# Tuning a nanobody against a bacterial Hpt domain protein

The target is a bacterial protein containing an Hpt (histidine phosphotransfer) domain, and the sequence used here may be only part of it. The binding site is a mostly helical surface where acidic side chains lie beside a patch of leucines, glycines and tyrosines.

Target sequence: MPRVTIDPDLADLVPGYLGNRRADVDRIGAALAVSDFATVRRLGHSMKGTGGGYGFDEITRLGGGIEDAALVTDADTVRALNSELAHYLAVVEVDYGAASVFPDRPS

Starting nanobody: QVQLQESGGGLVQAGGSLRLSCAASGSIFSIYNMTWYRQAPGKQREWVATMTFRGRKSYASSVEGRFTLSRDNAKNTVYLQMNSLKPEDTAVYYCNLIDVYGFYWGQGTQVTVSS

Predicted structure:
């Protein structure tokens, strides 16, 4: 089970953030069905840009992979990564505590 | 879609005070945090202070007791009152807004503390 330790200051935002990522899984699937790789690329780019700031490095990785695959119209890779994203969002467990990557941050 | 404007920076002597402002405009979702970071030349960006959606305030140990956050919700503005400034506080100060959609950064405001 993936487990992520998130800054407690983000606790009010995390449920909405993850809910938006679950909606993105559906949007990517719909875009792929019509070969709209521009939309897939944009959604991947957004996940890449936001995941790490919350502390979801896996979302950053998957978003970057989806963006890269969309740039080369690799639908099979987009589909595989989108399935991996859906699974991650279904099983990820969030704990709140001091993050080691943010020195001087109080817990 | 969200724009942030920092202001209030400048040159001040050690021991002096400055108040920084970060004003948010645009398509702002109602649940957001506002955070101050700073970056001195050649150094990594350093977290300074956070104001959460519910109003909790937290500070880096290097500034606690000297810097104070406040907020004007009607203006979507967070303030950083910086007292007892030291030359080590010299940096570009950046405001960050995070909401359920993304991260937004200002362009920064320079703070220079002379000895």
């Amino acid at each position: 089970m993936p487990r992520v330790t998130i800054d407690p200051d983000l606790a009010d935002l995390v449920p909405g953030y993850l809910g938006n990522r679950r909606a993105d899984v559906d949007r990517i699937g719909a875009a792929l069905a019509v070969s709209d790789f521009a939309t897939v690329r944009r959604l991947g780019h957004s996940m890449k840009g936001t995941g790490g700031g919350y502390g979801f490095d896996e979302i950053t990785r998957l978003g970057g992979g989806i963006e890269d695959a969309a740039l080369v119209t690799d639908a099979d890779t987009v589909r595989a990564l989108n399935s991996e994203l859906a699974h991650y969002l279904a099983v990820v467990e969030v704990d709140y505590g001091a993050a080691s990557v943010f020195p001087d941050r109080p817990s | 879609q969200v724009q942030l404007q920092e202001s209030g920076g400048g040159l001040v002597q050690a021991g002096g005070s400055l108040r920084l402002s970060c004003a948010a405009s645009g398509s702002i979702f109602s649940i957001y945090n506002m955070t101050w970071y700073r970056q001195a030349p050649g150094k990594q960006r350093e977290w300074v202070a956070t104001m959460t959606f519910r109003g909790r305030k937290s500070y880096a140990s290097s500034v606690e007791g000297r810097f104070t956050l406040s907020r004007d919700n009607a203006k979507n503005t967070v303030y950083l009152q910086m007292n007892s400034l030291k030359p080590e506080d010299t940096a570009v100060y950046y405001c960050n807004l995070i909401d359920v959609y993304g991260f937004y950064w200002g362009q920064g405001t320079q703070v220079t503390v002379s000895s």

Residues are numbered sequentially along each chain, not by an antibody scheme. Of the nanobody's three binding loops, CDR1 rests against target L13, CDR2 meets target D9 and D12, and CDR3 spans the surface from target N20 to Y54. All structures and binding outcomes here are computed predictions, with no laboratory measurement behind them.

Each mutant is built from and compared with the reference, the best design so far, which at first is the starting nanobody.

## 1. I31L, D99E and V100D

Binder I31 touches target L13, and D99 forms a backbone hydrogen bond with target Y54. Binder V100 lies against target L13 and G16, its backbone bonded to N20. What follows from I31L, D99E and V100D together?

Prediction: The mutant is predicted to bind more weakly, and no reliable binding position emerges. Placing a charge beside target L13 may be costly, but the three replacements cannot be judged separately.

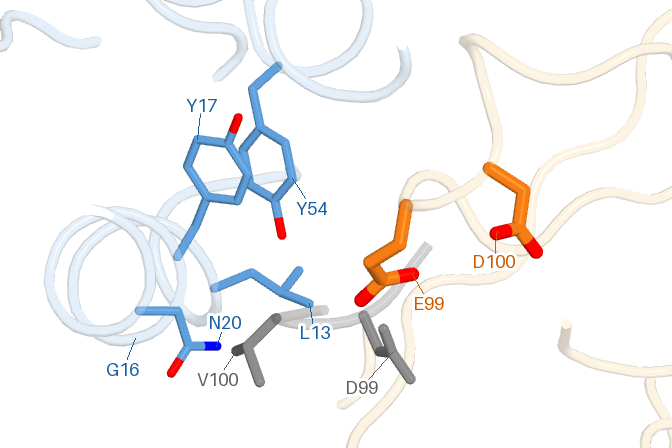
V100D and D99E overlaid on the reference pose, with old side chains gray, new ones orange, and target L13, G16, Y17, N20 and Y54 blue. Each close-up shows one of several predicted models, with close polar atoms joined by dashes; the text counts only contacts that most of the models share.

## 2. R54K

In CDR2, R54 lies along target D12 and forms a salt bridge with it. How does R54K, which keeps the positive charge, fare?

Prediction: By the model, this mutant is less likely to bind, and its placement is uncertain. Arginine's flat guanidinium group can engage both oxygens of a carboxylate, a geometry that lysine probably fails to reproduce.

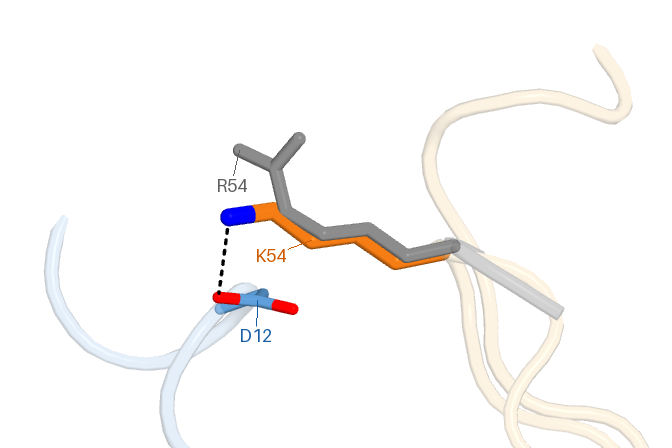
R54K beside target D12.

## 3. F103N

The ring of CDR3 residue F103 covers target G53 and Y54. What happens when F103N substitutes a small polar amide?

Prediction: Weaker binding is predicted, with no dependable picture of the complex. Glycine and a tyrosine ring offer a largely nonpolar surface, which asparagine is probably ill suited to cover.

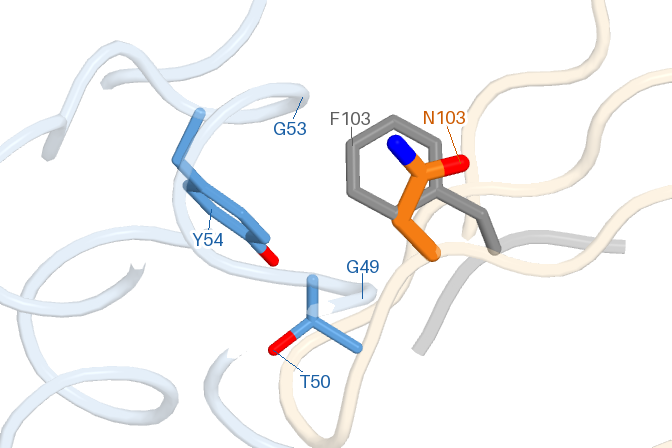
F103N near target G49, T50, G53 and Y54.

## 4. V100I

Binder V100 sits against target L13 and G16 while its backbone bonds to N20. What does V100I do by adding one carbon?

Prediction: The mutant is expected to bind more weakly, and the model cannot place it securely. Space against this helix may be tight enough that a slightly longer side chain disturbs the backbone hydrogen bond.

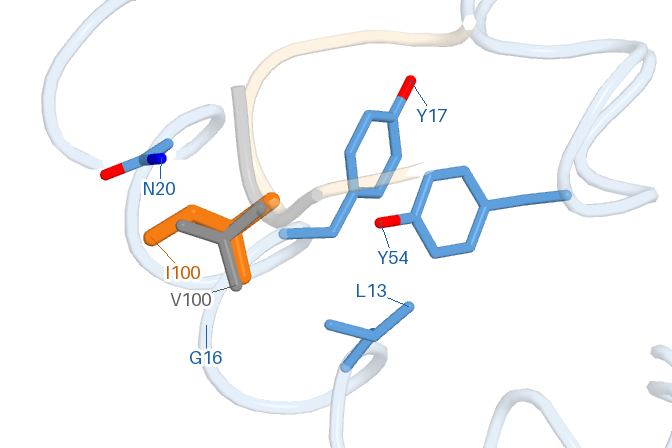
V100I among target L13, G16, Y17, N20 and Y54.

## 5. R56D

CDR2 residue R56 forms a salt bridge with target D9 and a hydrogen bond to the backbone of target P8. What is the effect of reversing its charge with R56D?

Prediction: Binding is less likely, by the model, and the docking is unresolved. Aspartate would presumably repel target D9, and its charged side chain cannot donate the hydrogen bond to P8.

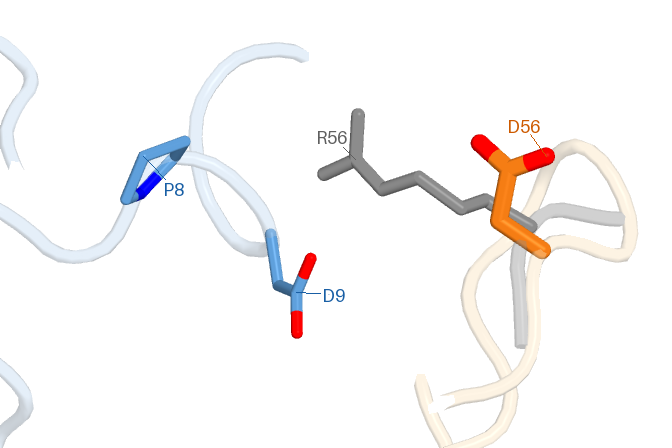
R56D beside target P8 and D9.

## 6. F103I

The reference still has F103 over target G53 and Y54. How does F103I, which trades the ring for a branched hydrocarbon, compare?

Prediction: The mutant is predicted to bind more tightly and becomes the reference. I103 rests on target T50 and G53. Taken with the asparagine result, this suggests that the position needs a nonpolar side chain but not an aromatic one.

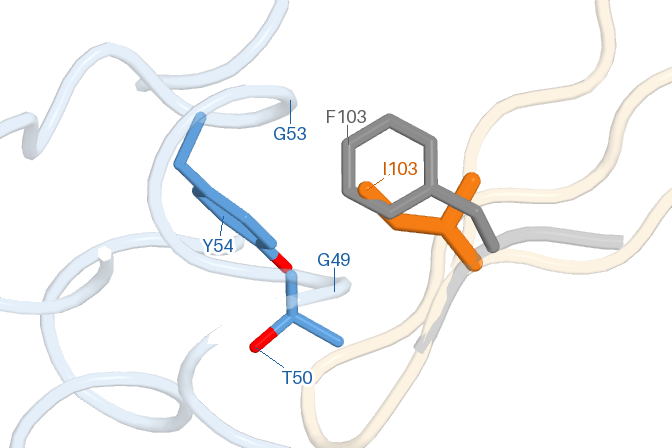
F103I near target G49, T50, G53 and Y54.

## 7. T52R, I98L and Y101H

In CDR2, T52 touches target D9. In CDR3, I98 contacts target L10, L13 and Y54, and Y101 leans on target N20. What comes of combining T52R, I98L and Y101H?

Prediction: Much weaker binding is predicted, without a trustworthy bound arrangement. A long arginine may crowd the space beside target D9, although either CDR3 replacement could also be responsible.

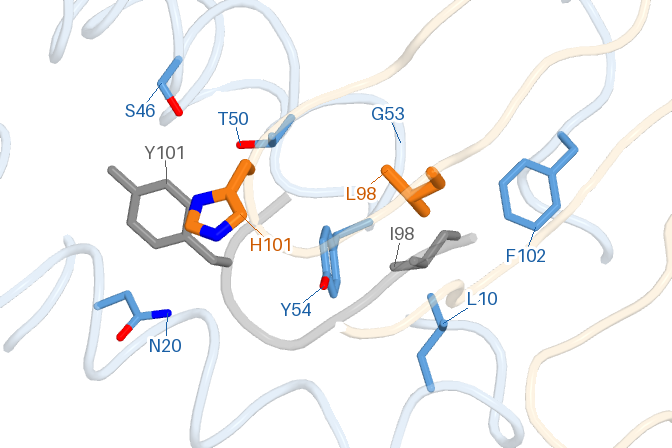
I98L and Y101H with target residues including L10, N20, G53 and Y54.

## 8. S58Y, Y101V and G102V

CDR2 residue S58 only grazes target D9. In CDR3, Y101 contacts target N20 and G102 just reaches target T50. How do S58Y, Y101V and G102V fare together?

Prediction: The model finds this mutant far less likely to bind and gives it no clear position. Added bulk at 58 or 102 could obstruct the approach, but no single replacement can be blamed.

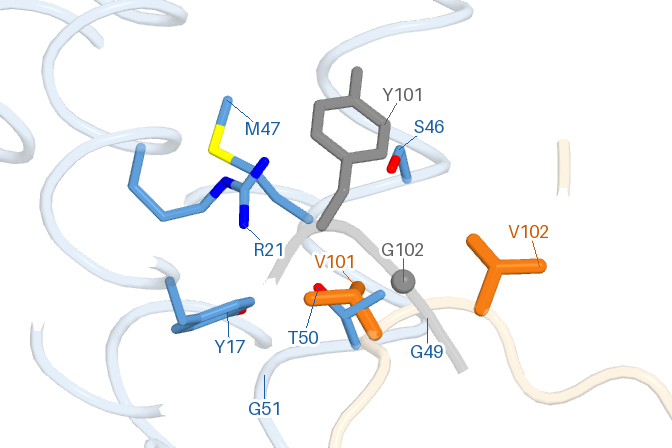
Y101V and G102V overlaid on the reference pose, with target residues including Y17, R21, S46 and T50.

## 9. V100Y

Binder V100 still nestles against target L13 and G16, with its backbone bond to N20. What if V100Y puts an aromatic ring there?

Prediction: The mutant is predicted to bind much more weakly, and no credible complex results. With isoleucine worse than valine and tyrosine far worse, limited room is the likely explanation.

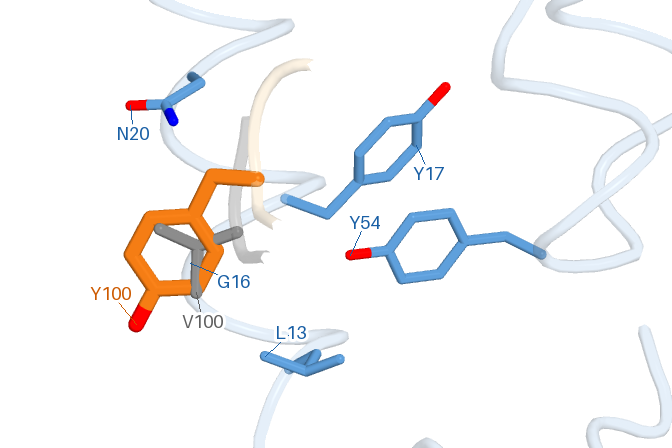
V100Y among target L13, G16, Y17, N20 and Y54.

## 10. I98K

CDR3 residue I98 makes nonpolar contacts with target L10, L13 and Y54. What does I98K do by introducing a flexible, positively charged side chain?

Prediction: Much tighter binding is predicted, and this mutant, which also carries F103I, becomes the reference. The nanobody shifts, and K98 lies against target G53 and Y54. Binder I103 now touches target Y54, the backbone of binder G102 hydrogen-bonds to that tyrosine, and framework W47 meets target R105. A contact between binder Y37 and target F102 is lost.

Lysine's hydrocarbon stem can cover a nonpolar surface while its charged tip stays solvated. The gain may owe as much to the new seating as to lysine's own contacts.

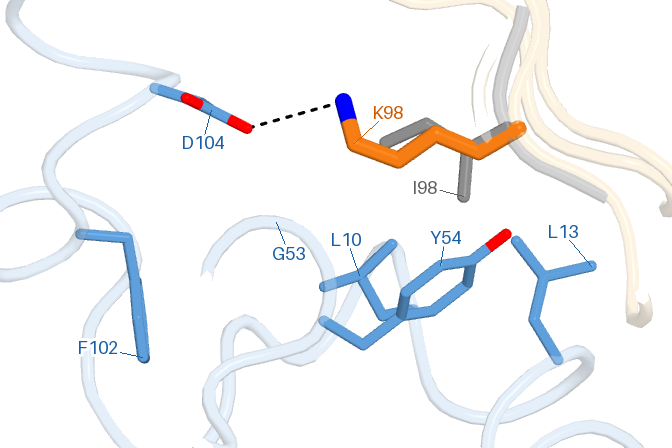
I98K with target L10, L13, G53, Y54, F102 and D104.

## 11. I31S

In the new reference, CDR1 residue I31 rests against target D12. What follows when I31S makes it small and polar?

Prediction: This mutant is far less likely to bind, by the model. S31 only brushes target L13, and binder K98 loses its contacts with target G53 and Y54. Isoleucine's bulk may brace the nanobody in the orientation that CDR3 needs.

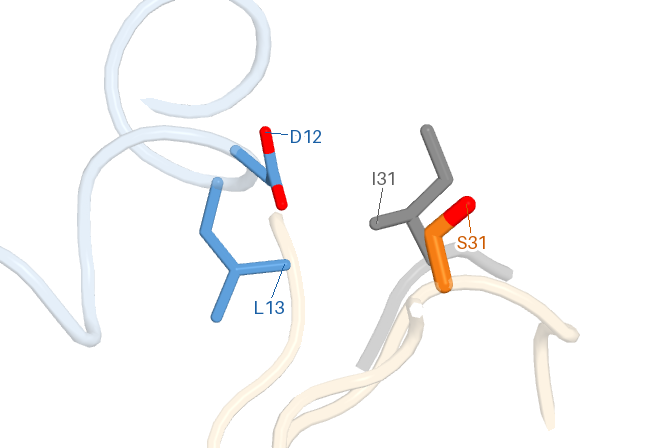
I31S beside target D12 and L13.

## 12. S58T

Binder S58 now hydrogen-bonds to target D9 and R105. How does the extra methyl group of S58T affect the design?

Prediction: Predicted binding is about the same, so the reference keeps S58. T58 preserves both hydrogen bonds and also presses against target D9. The shared hydroxyl probably makes the two residues nearly interchangeable here.

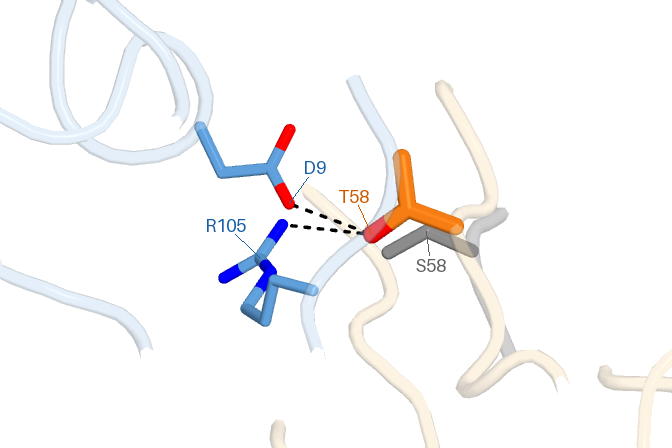
S58T with target D9 and R105.

## 13. G102D

The backbone of CDR3 residue G102 hydrogen-bonds to target Y54. What happens when G102D adds an acidic side chain?

Prediction: The mutant is expected to bind much more weakly. Its placement is too uncertain for contacts to explain why. Aspartate may be hard to accommodate with the rest of the loop as it stands.

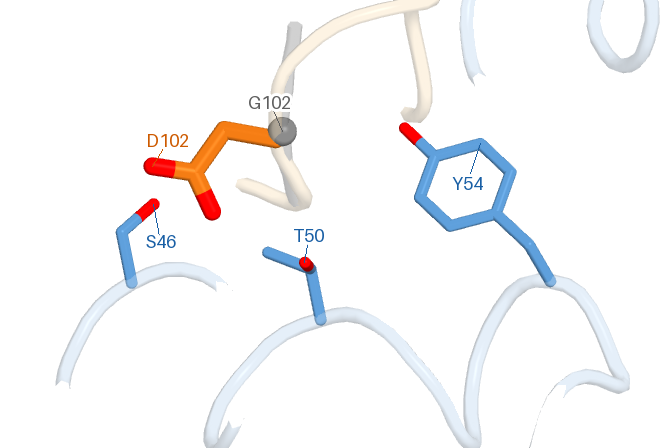
G102D overlaid on the reference pose, near target S46, T50 and Y54.

## 14. Y101N

CDR3 residue Y101 leans on target N20. What does Y101N do by exchanging the ring for a short amide?

Prediction: By the model, the mutant is about as likely to bind as the reference, which stays unchanged. N101 hydrogen-bonds to target R21, and this polar contact plausibly offsets the loss of the ring's contact.

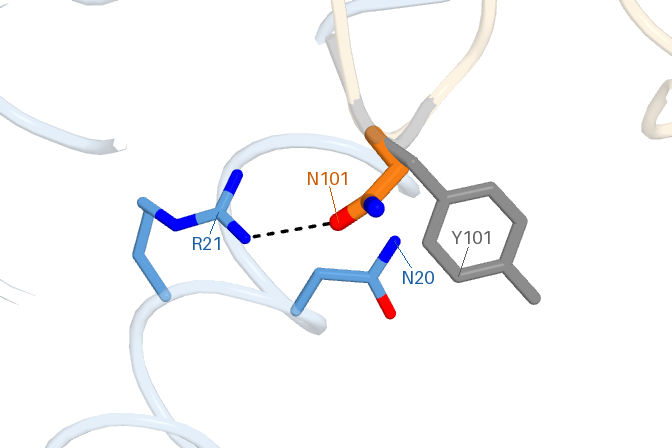
Y101N beside target N20 and R21.

## 15. T52K

CDR2 residue T52 sits against target D9. What is the result when T52K sets a positive charge beside that acid?

Prediction: Binding is predicted to be much weaker. K52 keeps the contact and forms a salt bridge with target D9, but binder K98 comes away from target G53 and Y54, as it does with I31S. Fitting in the longer side chain may displace CDR3, costing more than the salt bridge returns.

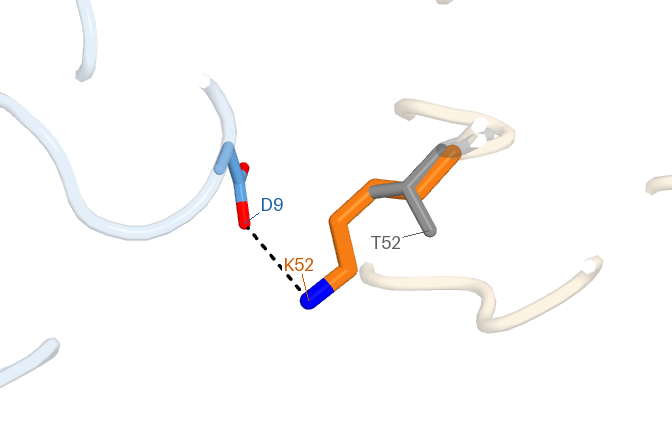
T52K beside target D9.

## 16. S58T, Y101N and G102D

Binder S58 hydrogen-bonds to target D9 and R105, binder Y101 touches target N20, and the backbone of binder G102 bonds to target Y54. How do S58T, Y101N and G102D fare in one mutant?

Prediction: The mutant is predicted to bind more tightly and becomes the reference. T58 touches and hydrogen-bonds to target D9 but no longer bonds to R105. N101 bonds to target R21, and D102 retains the backbone bond to target Y54.

Alone, two of these replacements change little and G102D is strongly unfavorable, so their modelled effects do not simply add. Perhaps a smaller neighbor at 101 lets the loop accommodate aspartate, but the contacts do not establish this.

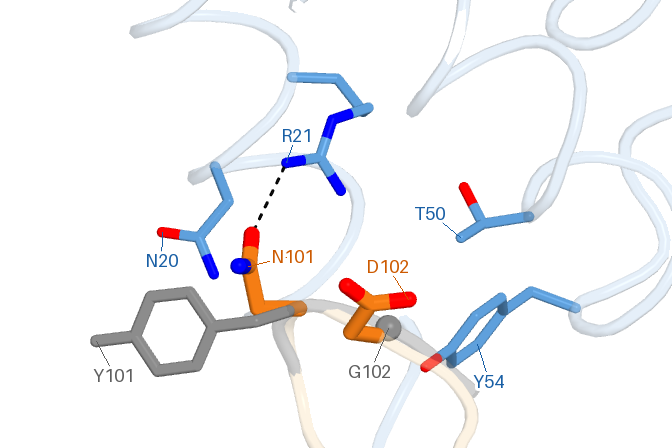
Y101N and G102D near target N20, R21, T50 and Y54.

## The resulting design

Mutant 16 is the best design overall, carrying S58T, I98K, Y101N, G102D and F103I. It is predicted to bind much more tightly than the starting nanobody, and its interface is modelled with confidence.

Final sequence: QVQLQESGGGLVQAGGSLRLSCAASGSIFSIYNMTWYRQAPGKQREWVATMTFRGRKTYASSVEGRFTLSRDNAKNTVYLQMNSLKPEDTAVYYCNLKDVNDIYWGQGTQVTVSS

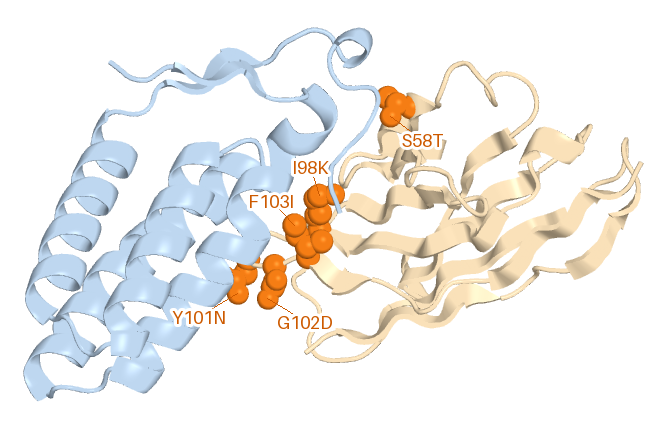
The whole final complex, with the target pale blue, the binder pale orange and the side chains that differ from the start shown as orange spheres.

## What this target wants from a binder

At target D9 and D12, the predictions favor arginines at binder positions 54 and 56, a compact threonine at 52 and a small hydroxyl-bearing residue at 58. Nearby, the nonpolar bulk of binder I31 appears to steady the interface.

Around target G53 and Y54, they favor lysine at binder position 98, an aliphatic isoleucine at 103, and backbone hydrogen bonds from 99 and 102. Against target G16, valine is the best residue tried at binder position 100. Binder position 101 accepts tyrosine or asparagine, while aspartate at 102 is favored only in the company of T58 and N101.

The predictions argue against enlarging V100, shrinking I31 to serine, putting a polar amide at 103, exchanging R54 for lysine or making position 56 acidic. They also disfavor a long, positive side chain at 52, even one that forms a salt bridge, because a local gain can come at the expense of contacts elsewhere.